User: A phenylalanine on this target catches my eye: a big, greasy aromatic side chain with several positively charged residues nearby. I'd like to know what a binder should do with it and its surroundings. The target is the Haem-binding uptake Tiki superfamily ChaN domain-containing protein, and the binder is a 94-residue minibinder.
Target sequence: MKKLFLAGITLLWSSTFLGQNKAPYQFYNSKGKKTSYSKLLKNTKKVDIVLFGEFHDNSIVHWLQLEFTKDIAQKRALILGAEMIETDNQQALNQYLKGEITQKGLDTLARLWNNHKTDYKPLVDFAKNNRTPFIATNVPRRYASMVFREGFEALNSLPSNEKKWIAPLPIPYDSTLPGYVKMIEMMGGHGGENLPKAQALKDATMAHNILENHIQGSLFIHYNGSYHSDDYEGIYWYLKKWQPSLKLITIATVTQSSINSLDKQYLNKADFILVIDEDVTRTY
Starting binder sequence: DDDDDDDDEELFDFFDDAFEFLQRAEDKYKGSDEYEEFKEFKAFMNKALSIIENIADSNDPELGRDYIKFFKRYLRRARGGDDFFDRFRDFFEE

A model of the two together, with the target as the first chain:
């Protein structure tokens, strides 16, 4: 009798602990219904491009980006790209991917972010070890700064050898997009009408380089700050403008005090919404 | 990155960083009891942006860089604590 009761209690305890998994994240669909990482993987089977939005300082989204890339690579040919590496660093990045220079060599020849070694090196090294292309998609920051100060017209006088690092001119731009309107309001009008134009140059350049390097039948996975693809704007807007037949998935990242439901403000933010517990350690 | 071309990039970097910070803070506090405090912080940040724009226009780039460095340090500290609005109110009332 005591052994049967102890065995029953042990089985109940084991079931209870298995059912109380403490997860740091939860996926939701665009309508706020819980979904899963496994469902995300299944939804990529016939997709051309995934825009994987992140908070740049979030350790869980960086881990999920790496795991997502690794899992899909077992089934599809990949091309990778990142906001965090600028187009004029592509040559140095290619040398690193081919093993022609070391990480120290790449650090010297490229302008990498301070958090590269913790947050993005795992993705770049995955590409190196699997002979996967990695595209430096973002405009060099100096050209975004030129647009911020002087608007798009400043780009017209660039030498031809510099124009290869930006999206083709003229840059399409819709000042009425809700994200740009909100940016102006959030900043109290400071930075003027050129602040959204500088963001648009980034988004147009990333979208252009995704399209230039996408290969039919492969999946392009692009890692970007969530703002650059949220609400189907930014990079997404340019991709659909230039190649409306492409099949895209967007993933937004948000943080909440609870992962157990999606705040209504995030409905329709992306095809998949990654909710991360706000207590998760930041990488910087 | 201490290149002299960096003055213009530093100004853009600050506006870019301030937007990201304000966007994430609004998302966090929208619908909470602390949203009115966020709006006070937003108004403070907008005044800081105005001051920095005026300095950039005044042809005093060293003063502009000093203000940018000060607010960048403040934003870095503010990202790290649960008592963000208490620190902001202490700073604001001085």

Model: That phenylalanine is the target's F148. In the starting model, three residues from the binder's helix 1 lie against it: L11, F12 and F15. F12 reaches furthest, also touching the target's R141, A144, S145, L195, A198 and K202. Around this greasy patch, binder acids meet target bases: D8 pairs with R149, D13 with R141, and D16 with both R141 and K202. Further along, the binder's F19 and L22 meet a methionine-rich stretch that includes M186, while N46 and E53 on helix 2 hydrogen-bond around G188, H190 and G191. All of this is computed, the structures and the effects of mutations alike, and no experiment has confirmed any of it.

User: Let's take the starting design as the reference. What does A43R do, putting a long, charged side chain on helix 2?

Model: Little change is expected, so the reference stays as it is. Neither A43 nor R43 has a lasting contact with the target. The new positive charge probably points into solvent, where it has nothing on the target to pair with.

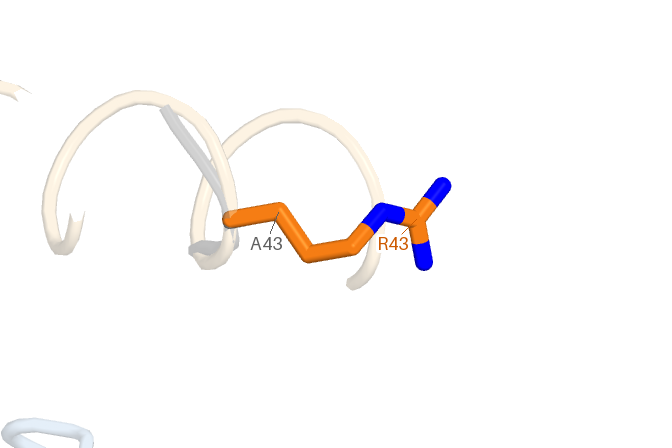
Close-up of A43R, with the old side chain in gray and the new one in orange; no target residue, which would be blue, is close enough to be drawn. In every panel, a dashed line is a polar contact in that particular model; the text counts only contacts that most of the models share.

User: What if A43R is combined with D16E on helix 1? Glutamate has the same charge as aspartate, but it is one carbon longer.

Model: This variant is expected to help, and both mutations enter the reference. D16 forms salt bridges with the target's R141 and K202 and a hydrogen bond with Q199. In the variant's model, E16 keeps only the K202 salt bridge, so the contact list doesn't explain the gain. Because A43R alone changes little, D16E is the likelier source, but it isn't tested by itself. What can be said is that an acid still suits this basic spot.

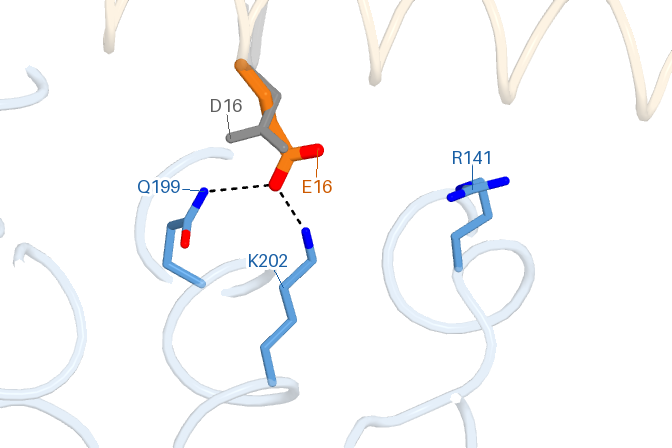
Close-up of D16E, with the target's R141, Q199 and K202.

User: Next to F12 sits L11, which also touches F148. How does L11Y fare when paired with E93N, near the binder's C-terminal end?

Model: The pair is predicted to make little difference, and neither mutation is kept. Y11 still rests against F148, as L11 does, which may be why the swap is tolerated. Position 93 has no lasting target contact with either residue. Elsewhere, the binder's N46 gains a contact with H190 while F12 loses one with L195. Since the mutations come together, their separate effects can't be read.

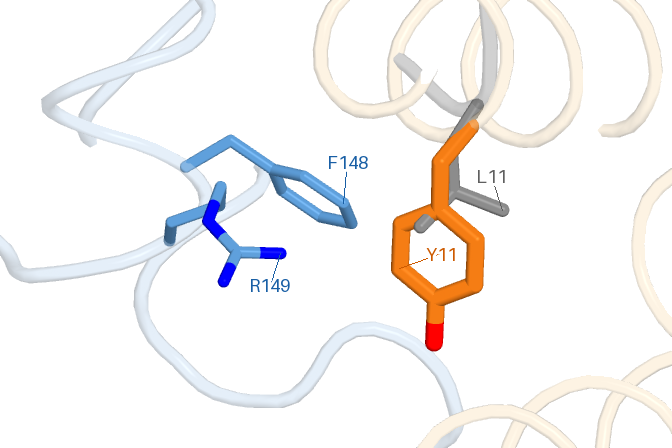
Close-up of L11Y, with the target's F148 and R149.

User: And R73K, on helix 3? It keeps the positive charge.

Model: No real change is predicted, and R73 stays. Neither the arginine nor the lysine has a lasting contact with the target. With the charge conserved and no partner across the interface, there is little for the swap to alter.

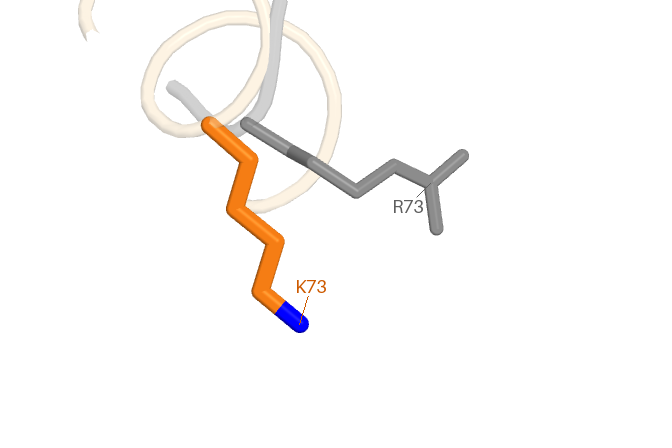
Close-up of R73K, with no target residue close enough to be drawn.

User: Consider two charge changes at once: G31K in the loop after helix 1, and R76E on helix 3.

Model: Together they are expected to leave things about where they were, so the reference is unchanged. G31 has no lasting target contact, and K31 only grazes the target's D263. The charges are opposite, but the model shows no settled salt bridge. Position 76 stays clear of the target before and after. One mutation could still be masking the other, as this variant doesn't separate them.

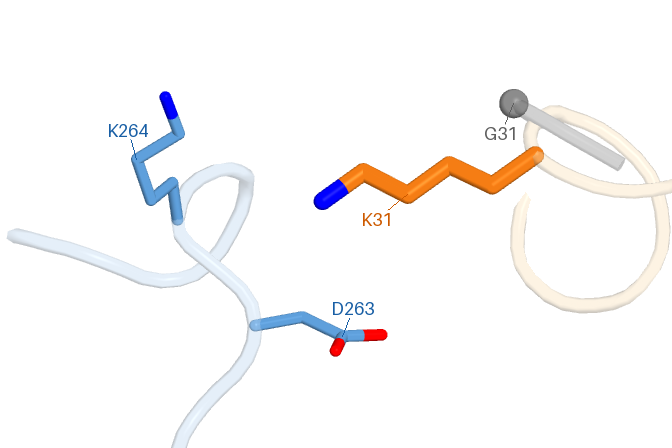
Close-up of G31K, with the target's D263 and K264.

User: D27 is near the end of helix 1. What happens with D27Y, trading a small acid for a large aromatic?

Model: The prediction is roughly level with the reference, and D27 remains. D27 touches the target's Y266, and its backbone hydrogen-bonds to Q265. Y27 keeps both interactions, adds contact with the side of Q265 and gains a hydrogen bond to K269. The binder's R79 also picks up a salt bridge with the target's D57. Those extra contacts bring no predicted gain, and the contact list doesn't say why.

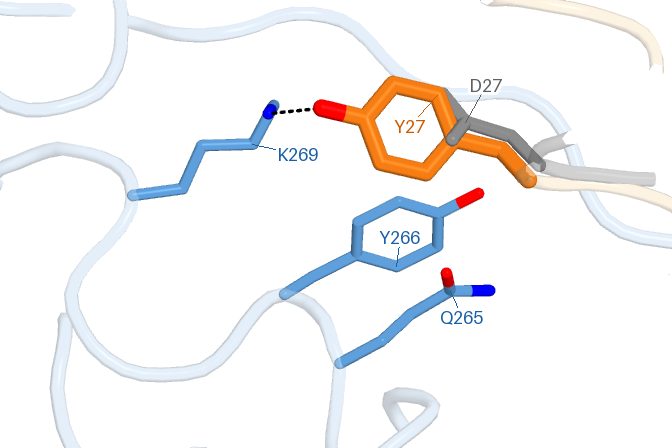
Close-up of D27Y, with the target's Q265, Y266 and K269.

User: How about E37T on helix 2, which removes a negative charge?

Model: It is predicted to be neutral, so E37 is retained. Neither side chain has a lasting target contact. The lost charge had no partner on the target, which fits the flat result.

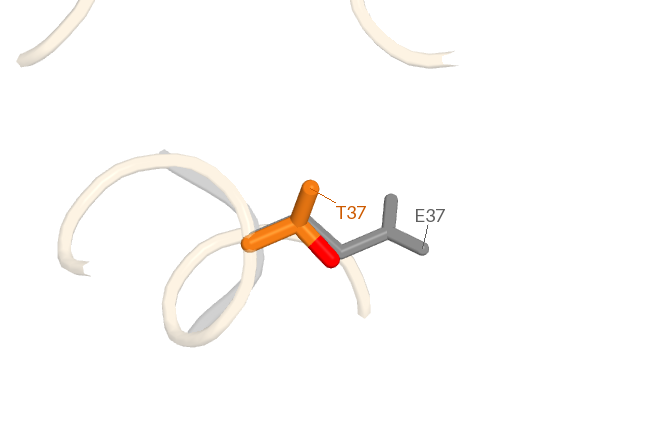
Close-up of E37T, with no target residue close enough to be drawn.

User: Back to position 27, but smaller this time: D27S.

Model: Again, hardly any effect is expected, and the reference keeps D27. S27 still touches Y266, and the backbone hydrogen bond to Q265 survives. That bond belongs to the backbone rather than the side chain, which may help explain why both serine and tyrosine are tolerated here.

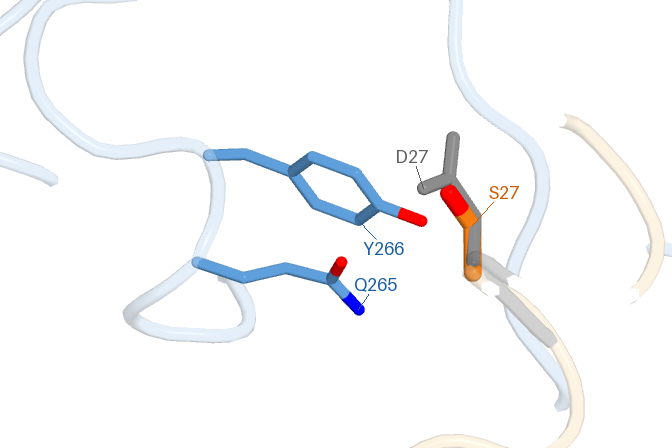
Close-up of D27S, with the target's Q265 and Y266.

User: Now the residue with the widest reach. What does F12I do? Isoleucine is still greasy, but it is smaller and has no ring.

Model: It is expected to hurt, so F12 stays. In the reference, F12 touches A144, S145, F148, L195, A198 and K202 on the target. I12 holds on to only S145 and F148. F15 gains contact with L195, and R79 gains a salt bridge with D57, but neither appears to make up for the loss. The likely reason is size: isoleucine is too small to cover the same surface.

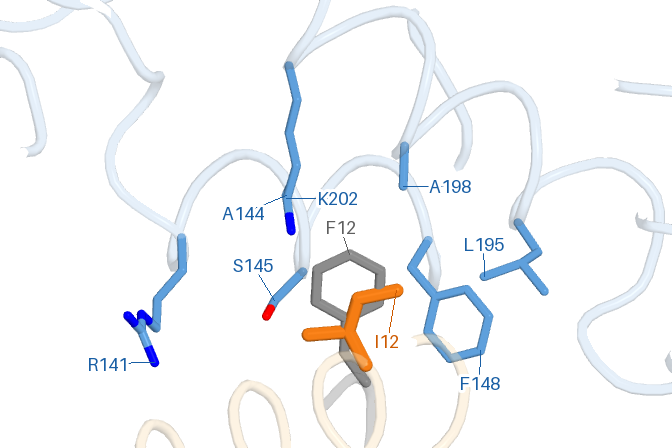
Close-up of F12I, with the target's R141, A144, S145, F148, L195, A198 and K202.

User: Then F12Q: a longer, flexible side chain that can hydrogen-bond. Does that suit the site?

Model: This too is a predicted loss, and the reference stands. Q12 touches A144, F148 and A198 and forms a hydrogen bond with K202, but contact with S145 and L195 goes. D8's backbone hydrogen bond to S145 also disappears, and the binder's E16 now sits near the target's E83, a like charge. F15 reaches L195 and Q23 reaches Y227, without rescuing the prediction. A polar amide probably replaces the broad, greasy face of phenylalanine poorly.

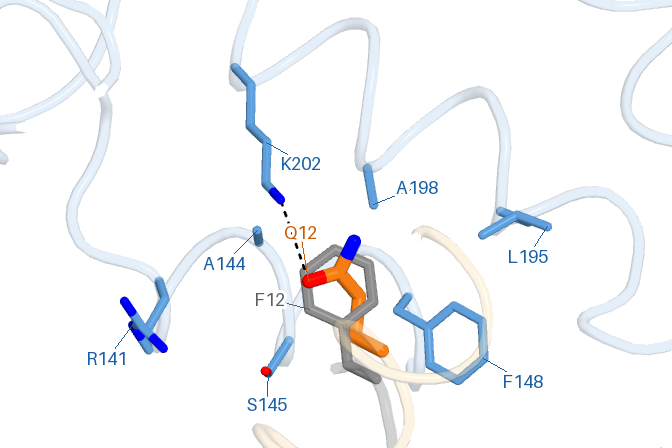
Close-up of F12Q, with the target's R141, A144, S145, F148, L195, A198 and K202.

User: Let me move away from the interface. What about G64L, on helix 3?

Model: A gain is predicted, and G64L joins D16E and A43R in the reference. Neither G64 nor L64 has a lasting contact with the target, so the interface contacts don't explain it. One possible reason lies within the binder: glycine is flexible and tends to weaken helices, whereas leucine favors them, so the helix may be steadier. That remains an inference.

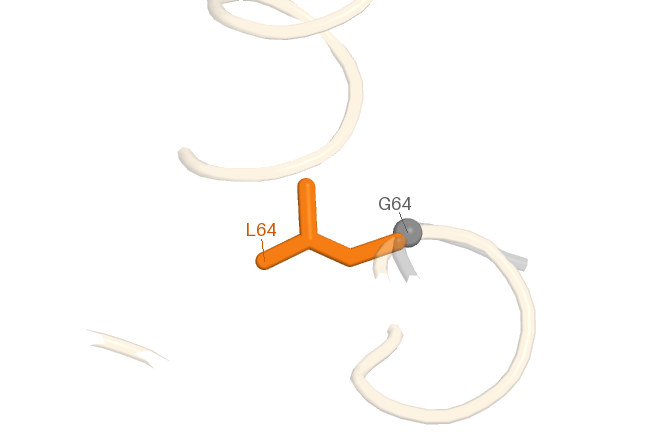
Close-up of G64L, with no target residue close enough to be drawn.

User: With that new reference, how does D27S do alongside F92L, on helix 4?

Model: The pair is predicted to perform about the same, and neither mutation is adopted. S27 retains its contact with Y266 and the backbone hydrogen bond to Q265. At position 92, neither phenylalanine nor leucine has a lasting target contact. Both are greasy, so the exchange is a mild one, though the variant can't isolate its effect.

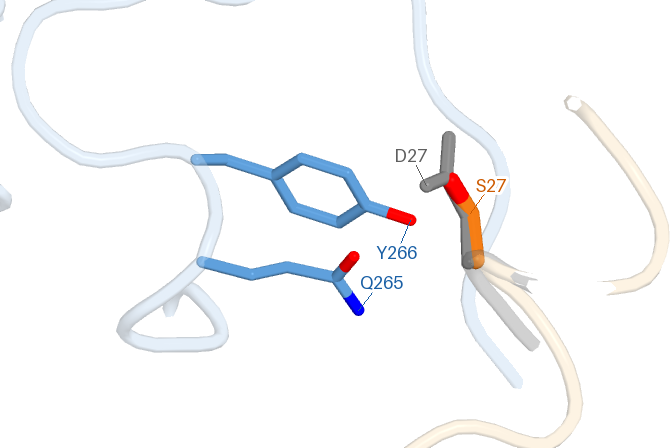
Close-up of D27S, with the target's Q265 and Y266.

User: Q23 lies close to the methionine-rich stretch. Would Q23L, together with N54K on helix 2, matter?

Model: Not noticeably, according to the prediction, and the reference is unchanged. Q23 brushes against the target's K182 and M186. L23 does the same and also skims Y227, but all these contacts are slight. Position 54 has no lasting target contact in either form. A greasier residue at this edge seems to find little extra surface to cover, though N54K changes at the same time.

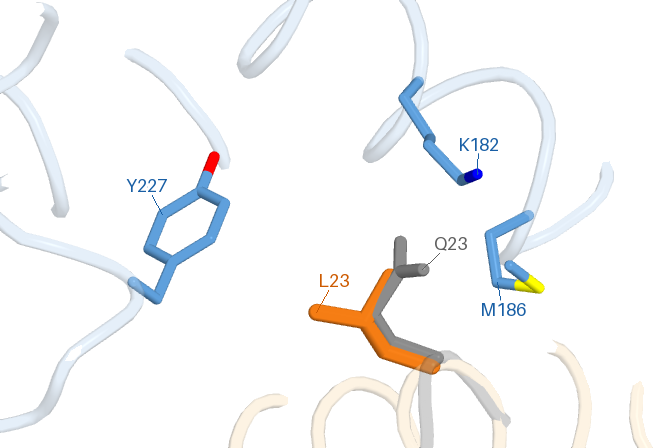
Close-up of Q23L, with the target's K182, M186 and Y227.

User: One position along, what about L22Q? The size is similar, but the side chain becomes polar.

Model: That mutation is expected to hurt, so L22 is kept. Both L22 and Q22 lie against the target's M186, so the contact survives in name. What changes is its character: a polar amide is probably a poorer match for methionine than leucine is. The model also loses the hydrogen bond from N46 to the backbone of G188, which may contribute.

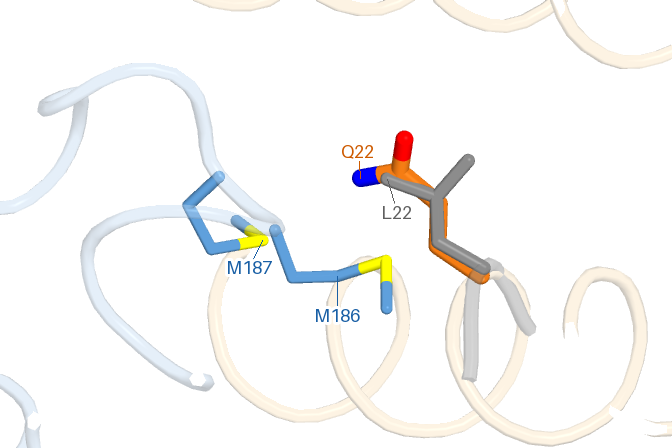
Close-up of L22Q, with the target's M186 and M187.

User: And E36K on helix 2, a full reversal of charge?

Model: Essentially no effect is predicted, and E36 stays in place. Neither residue has a lasting contact with the target. Even a reversed charge seems to count for little here, presumably because it has no close partner across the interface.

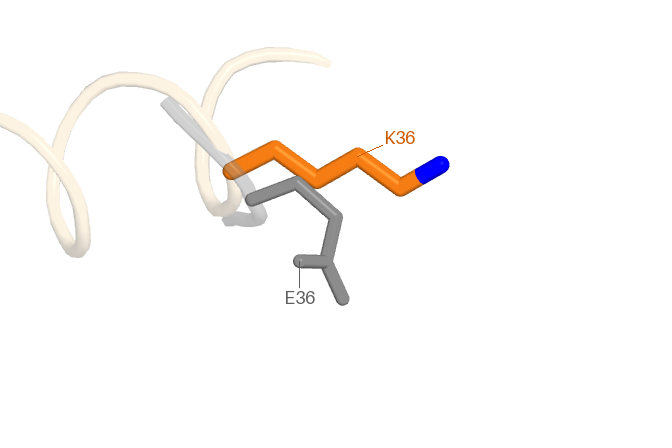
Close-up of E36K, with no target residue close enough to be drawn.

User: Suppose D27S is combined with G31K, giving the lysine another chance near D263.

Model: The outcome is again predicted to be level with the reference, and neither mutation is carried forward. This time K31 does form a salt bridge with the target's D263. S27 keeps the backbone hydrogen bond to Q265 but loses contact with Y266. The gain and the loss may offset each other, but the paired variant can't settle that.

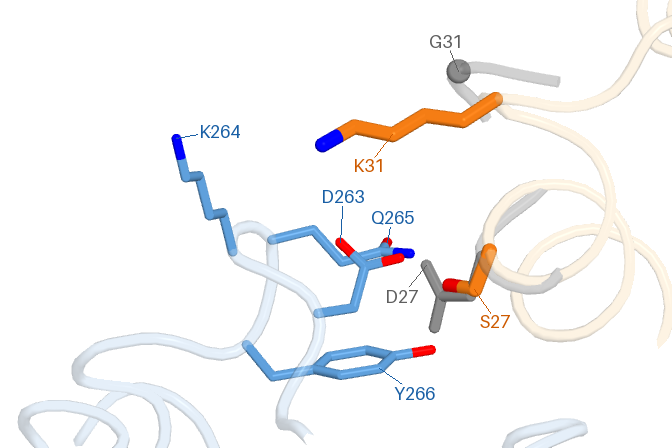
Close-up of D27S and G31K, with the target's D263, K264, Q265 and Y266.

User: So which design comes out ahead, and what does it look like?

Model: It is the starting design with D16E, A43R and G64L, and it is predicted to be better than the start. In its final model, E16 has salt bridges with both R141 and K202 and a hydrogen bond with Q199, so the contacts missing from the earlier D16E model are present here.
Final binder sequence: DDDDDDDDEELFDFFEDAFEFLQRAEDKYKGSDEYEEFKEFKRFMNKALSIIENIADSNDPELLRDYIKFFKRYLRRARGGDDFFDRFRDFFEE

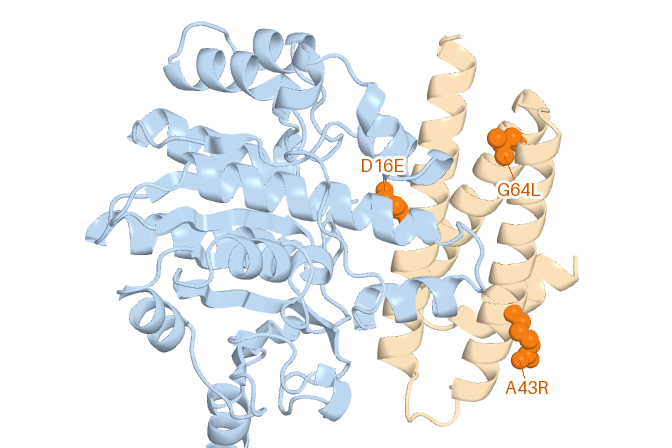
The whole final complex, with the target in pale blue, the binder in pale orange and the side chains that differ from the start shown as orange spheres.

User: What, then, does this target want from a binder?

Model: Above all, the predictions favor a large aromatic at position 12, lying across F148 and its neighbors. Isoleucine and glutamine are both expected to hurt there, so avoid shrinking that side chain or making it polar. Position 22 calls for a greasy residue against M186, and glutamine is a predicted loss.

Position 16 wants an acid facing R141, Q199 and K202. Glutamate looks favorable, with the caveat that it was only introduced alongside A43R. The acids at 8, 13 and 26 also face basic target residues, and F15, F19 and L49 cover greasy surface around M187. N46 and E53 hydrogen-bond around G188, H190 and G191. Keeping all of these is sensible, but no mutation tests them directly.

Position 27 is forgiving: tyrosine and serine both look neutral. Position 11 appears to accept tyrosine, though only in a paired variant. A lysine at 31 can reach D263, yet neither pair containing it is predicted to gain. Extra contacts at the rim, then, are no guarantee of improvement. Finally, G64L suggests that a residue away from the target can still matter, perhaps by steadying the binder's own helix.